# Nanobody variants at the surface of a bacterial thioesterase

The starting design is a nanobody (VHH) that sits against a bacterial thioesterase mainly through CDR2 and CDR3. All structures and effects on binding described here are computed with a model, and none is measured.

Target sequence: MDKIINLNTFRHSIKVKVRFHEVDMMSVVNNAIYFTYFEDARVKYLQDLKAKYKLDEVMSNDSFFIMAHNEIDYLIPAQFDDDLIVHTKIEWIKNTSFGFKHIILNEKTGATIAIGGGVFVHIKLSTKEKQDLPESLIMAIQNFESEAQKI

Starting design: DVQLVESGGGLVQPGGSLRLSCAASGFTISSYLMGWFRQAPGKEREFIGAISATLGIKYYAVSEKGRFTISRDNSKNTLYLQMNSLRPEDTAVYYCAARKDSTGFRDYPELFDYWGQGTLVTVSS

Folding the sequences together gives this model.
Amino acid sequence: MDKIINLNTFRHSIKVKVRFHEVDMMSVVNNAIYFTYFEDARVKYLQDLKAKYKLDEVMSNDSFFIMAHNEIDYLIPAQFDDDLIVHTKIEWIKNTSFGFKHIILNEKTGATIAIGGGVFVHIKLSTKEKQDLPESLIMAIQNFESEAQKI
Amino acid sequence: DVQLVESGGGLVQPGGSLRLSCAASGFTISSYLMGWFRQAPGKEREFIGAISATLGIKYYAVSEKGRFTISRDNSKNTLYLQMNSLRPEDTAVYYCAARKDSTGFRDYPELFDYWGQGTLVTVSS
Repeated sequence: MDKIINLNTFRHSIKVKVRFHEVDMMSVVNNAIYFTYFEDARVKYLQDLKAKYKLDEVMSNDSFFIMAHNEIDYLIPAQFDDDLIVHTKIEWIKNTSFGFKHIILNEKTGATIAIGGGVFVHIKLSTKEKQDLPESLIMAIQNFESEAQKI
Repeated sequence: DVQLVESGGGLVQPGGSLRLSCAASGFTISSYLMGWFRQAPGKEREFIGAISATLGIKYYAVSEKGRFTISRDNSKNTLYLQMNSLRPEDTAVYYCAARKDSTGFRDYPELFDYWGQGTLVTVSS
């Protein structure tokens, strides 16, 4: 896996401490748990975006996002009691969906633990059907993520 | 008694270099996310870059093209901004800022807890 990491494009991050119940008998994080770190990061990212651009009605009504795709490359195992930094950005926007990218670093060593991403699809919660992303959300993402491609 | 004091500003010709310093007291800079911002007259405060607590991971504004370098000296509790290849549009008041909670967006001024008073950099022939 030859991915070049440019942390400057990741303007958002959260800290996560690896807990005892998240590791296996080798004291390394269970592979599936990494997706919960991504989820925590995405939730905080969207909350912060919502607050900055005042998107409360869009994010609080019949608007819901479902995960259509998750991916991860496991590079260096995280261990119990590690402090992790989970970076998040939006890479692209479509009419009803957008793509996230994540990078997890070990705070103490600087090692890249994992790289991942996924696709969120906007649905109407009441009908479960896809719906267009609100224009205000698209504009907020484009304003914040200067390199995100509208496709 | 938290205080941030910038120094090193002044008049410089286009193409020149300056090194700004930010002396911190009342807290340990390695325990905070430390940032540099600038503000030209009539404009909003602009993020230049930041250095994380503990490990010292450097984050620069996407618009930054490698002319500026952030560093710190933990033994002197001082943050630095090395500015090279200066242009007239770099004329601004430069601020250092500190933030304890680095969760979330790192480059919005309203999220920083402590600010220096600023040092003026003028790039002019």

Numbering is sequential along each chain and follows no antibody scheme. In CDR2, binder L55 rests on the target's E107–T109 loop, while binder Y59 lies against target L7 and hydrogen-bonds to target H87. In CDR3, G104 and R106 pair their backbones with target S13 and R11, respectively. Binder F105 and Y108 cover a largely helical target patch around D48, K52 and F144, and binder D107 and E110 form salt bridges with target R11 and K52.

## The aromatic contacts of CDR2 and CDR3

The first variant changes the binder's L to I at position 55, I to V at 57 and Y to H at 59, and it ranks worse than the start. It cannot be placed reliably on the target. Smaller side chains at 57 and 59 may cover target L7 and H87 less well.

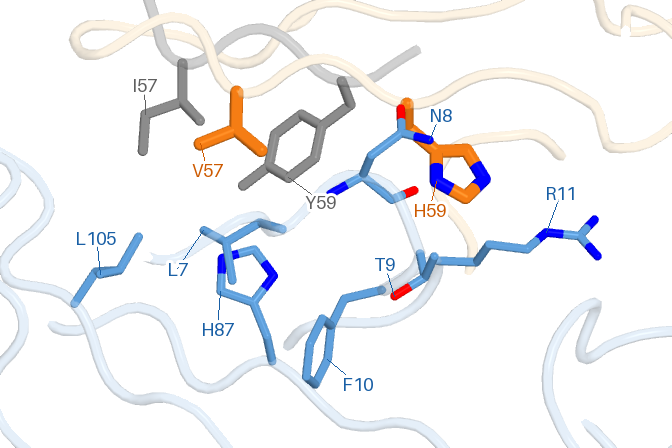
Y to H at 59 and I to V at 57 near target L7, H87 and L105, with old side chains gray, new ones orange and target residues blue. In every panel, a dashed line is a polar contact in that particular model; the text counts only contacts that most of the models share.

With G to P at position 104, F to M at 105 and Y to F at 108, the modelled interaction gets far weaker. No dependable pose emerges. Proline restricts the backbone and lacks an amide hydrogen, so it may disrupt the pairing with target S13.

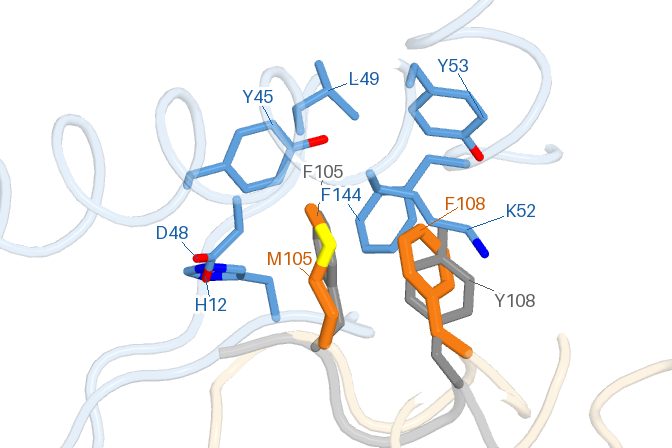
F to M at 105 and Y to F at 108 near target D48, K52 and F144.

Changing F to D at position 105 and Y to E at 108 is predicted to strengthen binding, and this variant becomes the working design. Binder D105 forms a salt bridge with target R11 and still touches target F144, while binder E108 pairs with target K52. Charge complementarity appears to outweigh the loss of aromatic packing and of binder Y59's hydrogen bond.

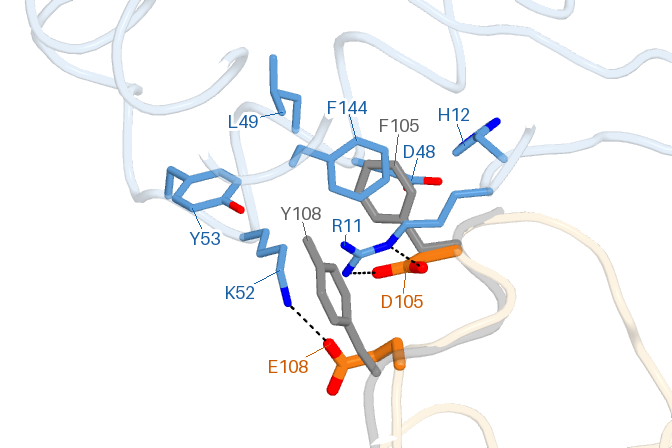
F to D at 105 and Y to E at 108 near target R11, K52 and F144.

## CDR3 along the target strand, with its CDR2 neighbours

A variant with G to R at position 104, D to Y at 107 and E to Y at 108 ranks far worse. Its placement is uncertain, but it removes acidic partners of target R11 and K52 and adds bulk beside the target strand.

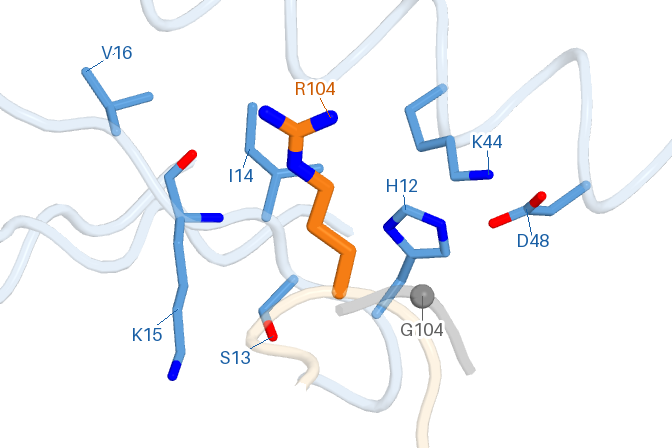
G to R at 104, overlaid on the earlier pose near target S13, I14 and K44.

Replacing Y with R at position 59 and D with Y at 105 is predicted to weaken binding greatly. The new contacts are unresolved. Losing the ring against target L7, the salt bridge to target R11, or both could be responsible.

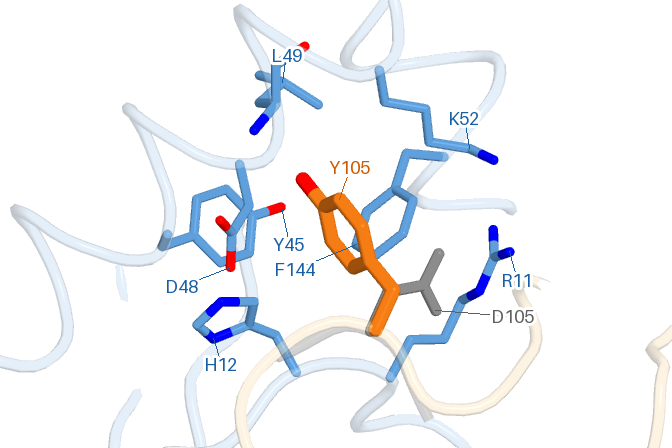
D to Y at 105 near target R11, D48 and F144.

The combination of L to F at position 55, S to N at 102 and D to G at 105 ranks far worse. Without a trustworthy pose, the cause is unclear, although glycine gives up the side-chain contacts with target R11 and F144 and may loosen CDR3.

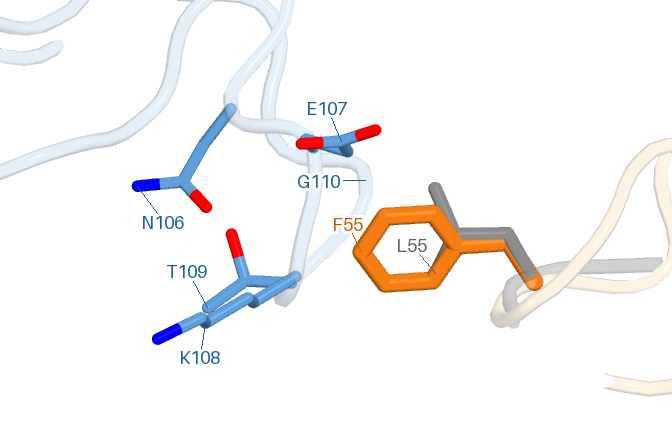
L to F at 55, overlaid on the earlier pose beside target E107–G110.

Given Y to I at position 59, T to K at 103 and R to F at 106, the nanobody is predicted to bind much more weakly. Its position is poorly defined. Phenylalanine cannot reproduce the arginine's hydrogen bond to the backbone of target N8, and the lysine may be repelled by target K44.

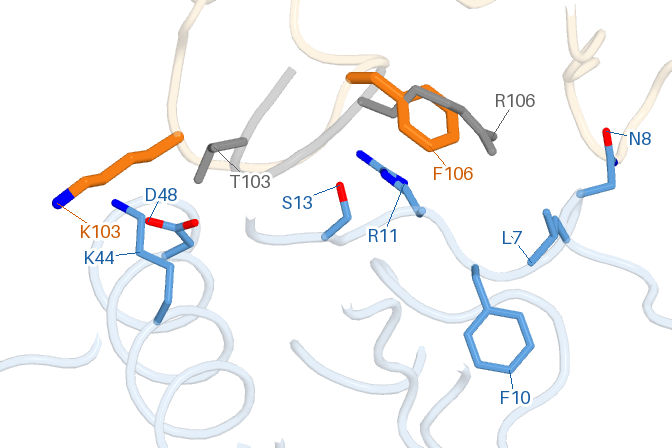
R to F at 106 and T to K at 103, overlaid on the earlier pose near target N8, R11 and K44.

Pairing I to M at position 57 with G to Q at 104 makes the modelled interaction far weaker. The former residues touch target L7 and S13, respectively, but their replacements cannot be located with confidence. A side chain at 104 may crowd the backbone pairing.

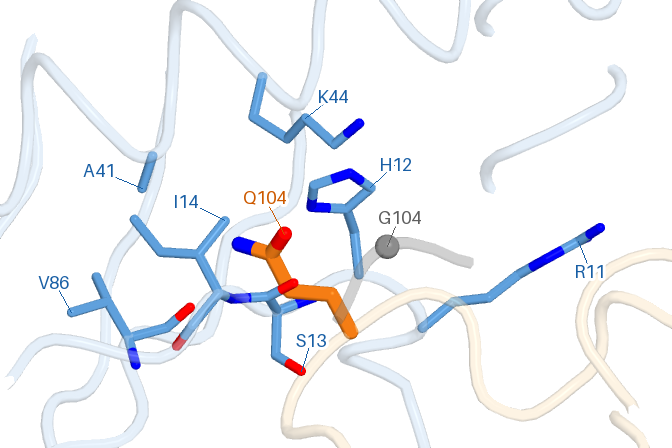
G to Q at 104, overlaid on the earlier pose near target H12, S13 and I14.

The variant carrying K to R at position 100, D to F at 105 and R to V at 106 ranks far worse. Binder F105 nestles among target H12, Y45, D48, L49, K52 and F144, and binder V106 keeps the backbone pairing. However, position 105 loses its salt bridge, and binder positions 60 and 106 lose their hydrogen bonds to target N8. The added packing apparently does not compensate.

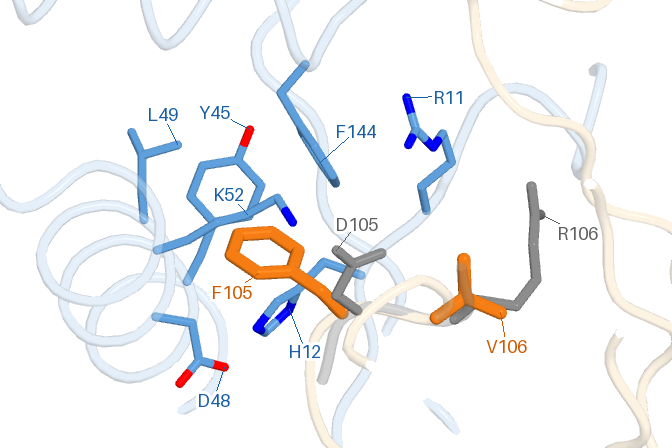
D to F at 105 and R to V at 106 near target R11, Y45 and F144.

On its own, D to N at position 105 is predicted to weaken binding sharply. No reliable pose is available, but asparagine keeps aspartate's size while dropping its charge. This suggests that a small polar residue here depends on the attraction to target R11.

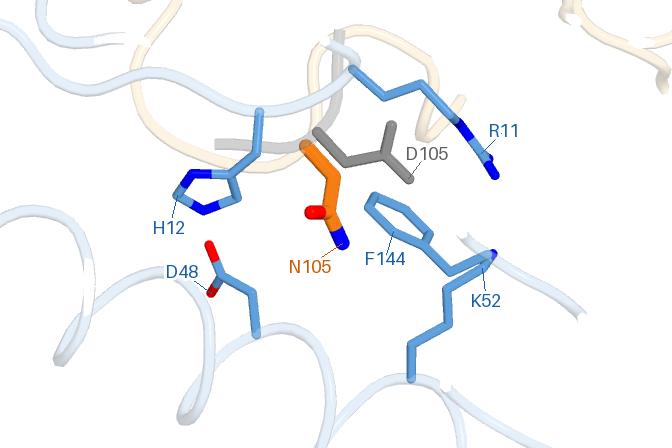
D to N at 105 near target R11, D48 and F144.

With K to N at position 58 and R to D at 106, the design ranks far worse. Binder K58 only grazes target N8, whereas binder R106 bonds to that residue's backbone and lies along target R11. The replacement at 106 is thus the likelier cause, though the new geometry is uncertain.

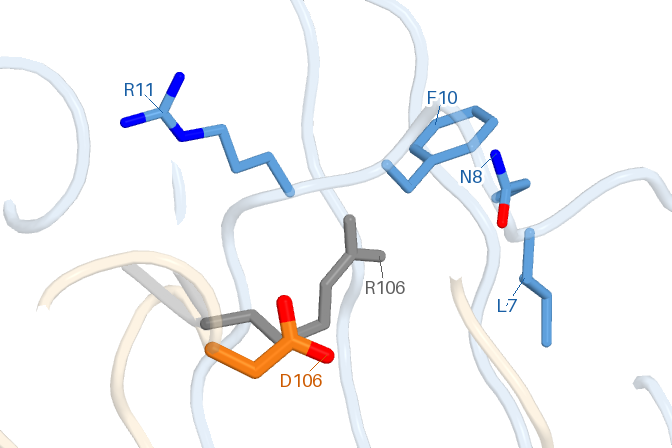
R to D at 106, overlaid on the earlier pose near target N8, F10 and R11.

## CDR2 and CDR3 at the target's loops and helical patch

Changing L to R at position 55, T to I at 103 and G to Q at 104 leaves the modelled interaction much weaker. The original residues meet the target's E107 loop, I14 and S13, and the variant finds no clear placement. Crowding at 104 is again plausible.

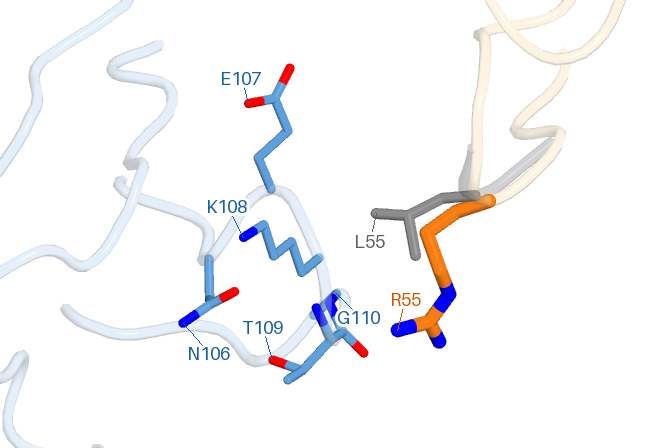
L to R at 55, overlaid on the earlier pose beside target E107–G110.

A variant with G to D at position 56 and P to E at 109 ranks far worse. Neither position holds a steady target contact before or after, so the contacts do not explain the result. Glycine and proline may help shape the binder's loops.

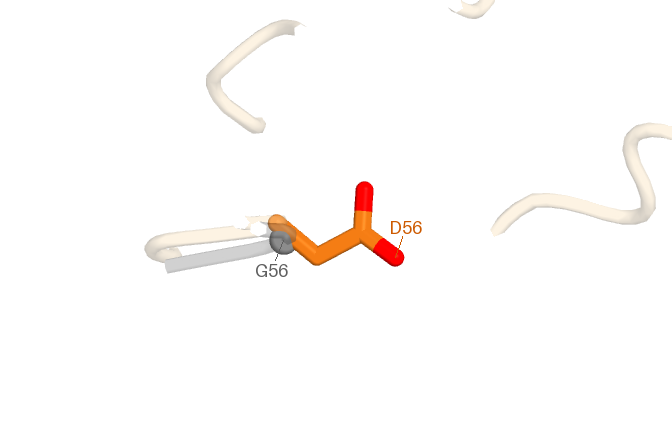
G to D at 56, with no target residue close enough to draw.

The single replacement Y to P at position 59 is predicted to weaken binding greatly. The pose is unresolved, but proline removes the aromatic ring that lies against target L7 and may distort the binder's backbone.

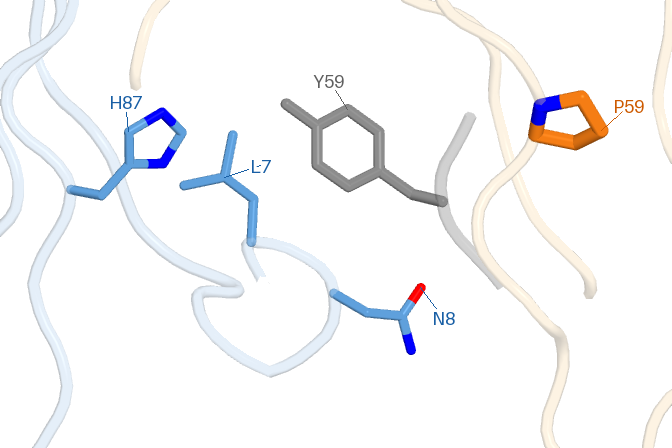
Y to P at 59, overlaid on the earlier pose near target L7, N8 and H87.

Together, T to S at position 103, D to Y at 105 and R to V at 106 rank far worse. No new contacts can be assigned, but the side chains that engage target I14, R11 and N8 are all exchanged at once.

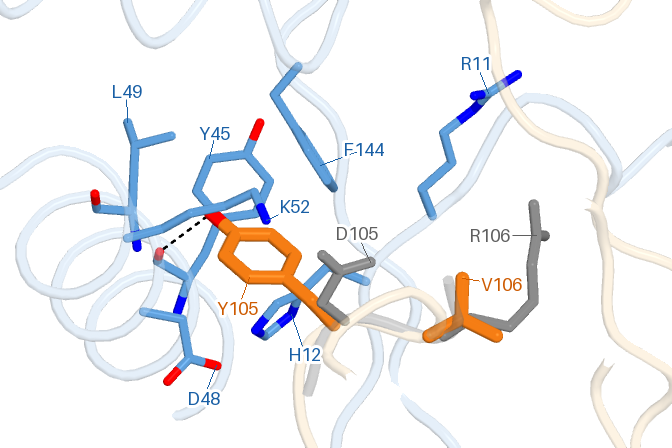
D to Y at 105 and R to V at 106 near target R11, K52 and F144.

With L to F at position 55, K to F at 58 and E to S at 108, the nanobody is predicted to bind more tightly, and all three enter the working design. Binder F55 lies across target K108–G110, binder F58 only brushes target N8, and binder S108 gives up the salt bridge to target K52. Binder I57 now reaches target L105, and binder Y59 regains its hydrogen bond to target H87. Better seating of CDR2 may explain the gain, though no single replacement can be credited.

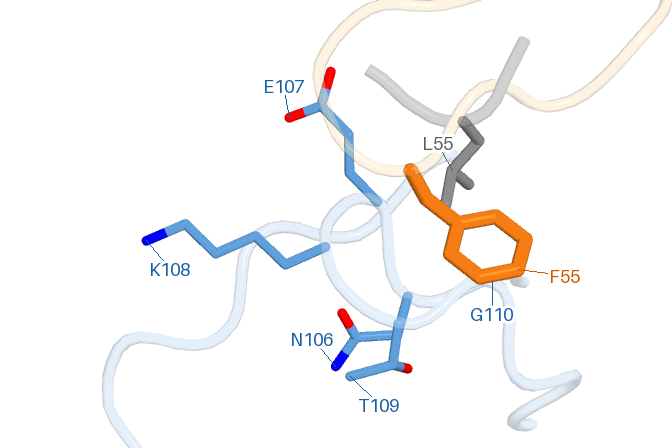
L to F at 55 beside target K108, T109 and G110.

Adding A to K at position 53 and G to L at 104 makes the modelled interaction far weaker. Lysine might be expected to suit nearby target E107, but there is no dependable pose to show such a pairing. Leucine may obstruct the close approach to target S13.

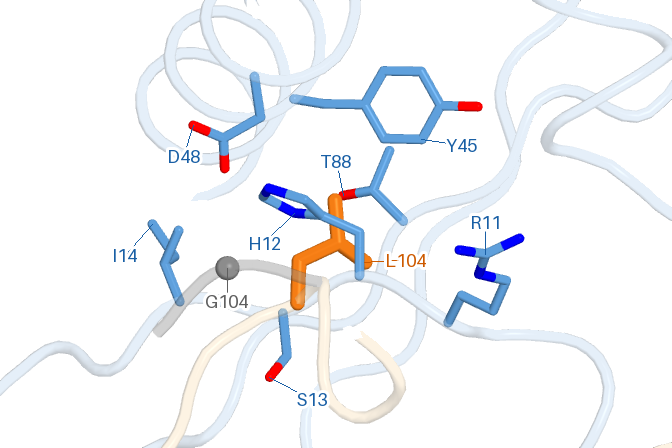
G to L at 104, overlaid on the earlier pose near target H12, S13 and Y45.

The variant with D to I at position 105 alone ranks better and is carried forward. Isoleucine trades the salt bridge to target R11 for packing against target D48, K52 and F144. Binder F55 gains a backbone hydrogen bond with target E107, and binder R106 gains a hydrogen bond to target S13 while losing that to target N8. The site seems to reward either a complementary charge or nonpolar packing, and asparagine supplies neither well.

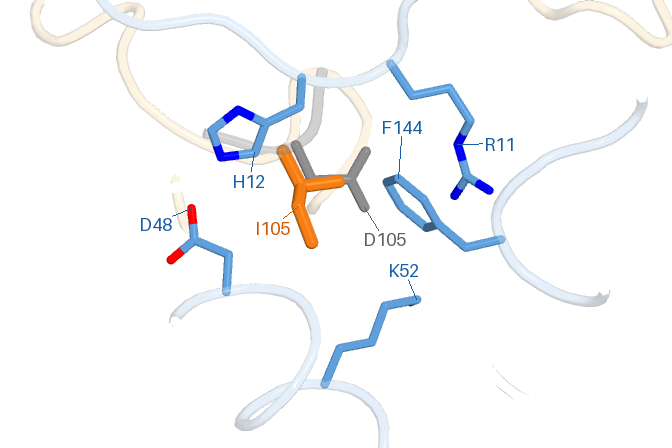
D to I at 105 near target D48, K52 and F144.

## The whole interface

This working design is the best of the series and ranks far better than the start. It differs by L to F at position 55, K to F at 58, F to I at 105 and Y to S at 108.

Final design: DVQLVESGGGLVQPGGSLRLSCAASGFTISSYLMGWFRQAPGKEREFIGAISATFGIFYYAVSEKGRFTISRDNSKNTLYLQMNSLRPEDTAVYYCAARKDSTGIRDSPELFDYWGQGTLVTVSS

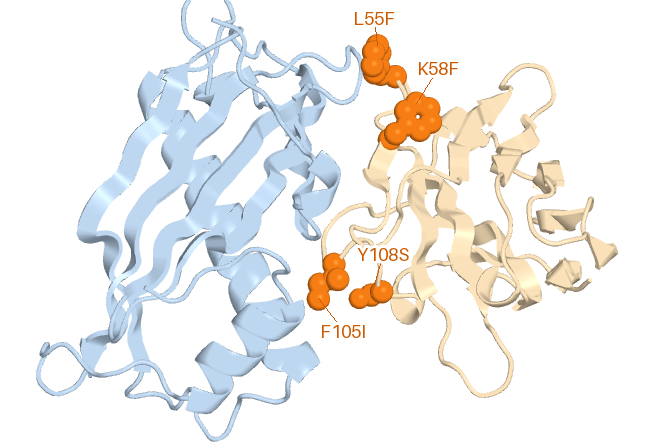
The final complex, with the target pale blue, the binder pale orange and side chains that differ from the start as orange spheres.

The predictions favor a CDR3 that pairs its backbone with target R11 and S13, with glycine at 104, a hydrogen-bonding arginine at 106 and an acid at 107 facing target R11. At 105 they prefer isoleucine to aspartate, and aspartate to asparagine, while position 108 need not contact the target. In CDR2 they favor nonpolar side chains at 55 and 57, against the target's K108–G110 loop and L105, and tyrosine at 59 beside target L7 and H87.

They disfavor proline at 59 and the joint replacement of binder G56 and P109 with acids. Every variant that alters binder G104 or R106 also ranks far worse, so both are best kept, although neither is tested alone.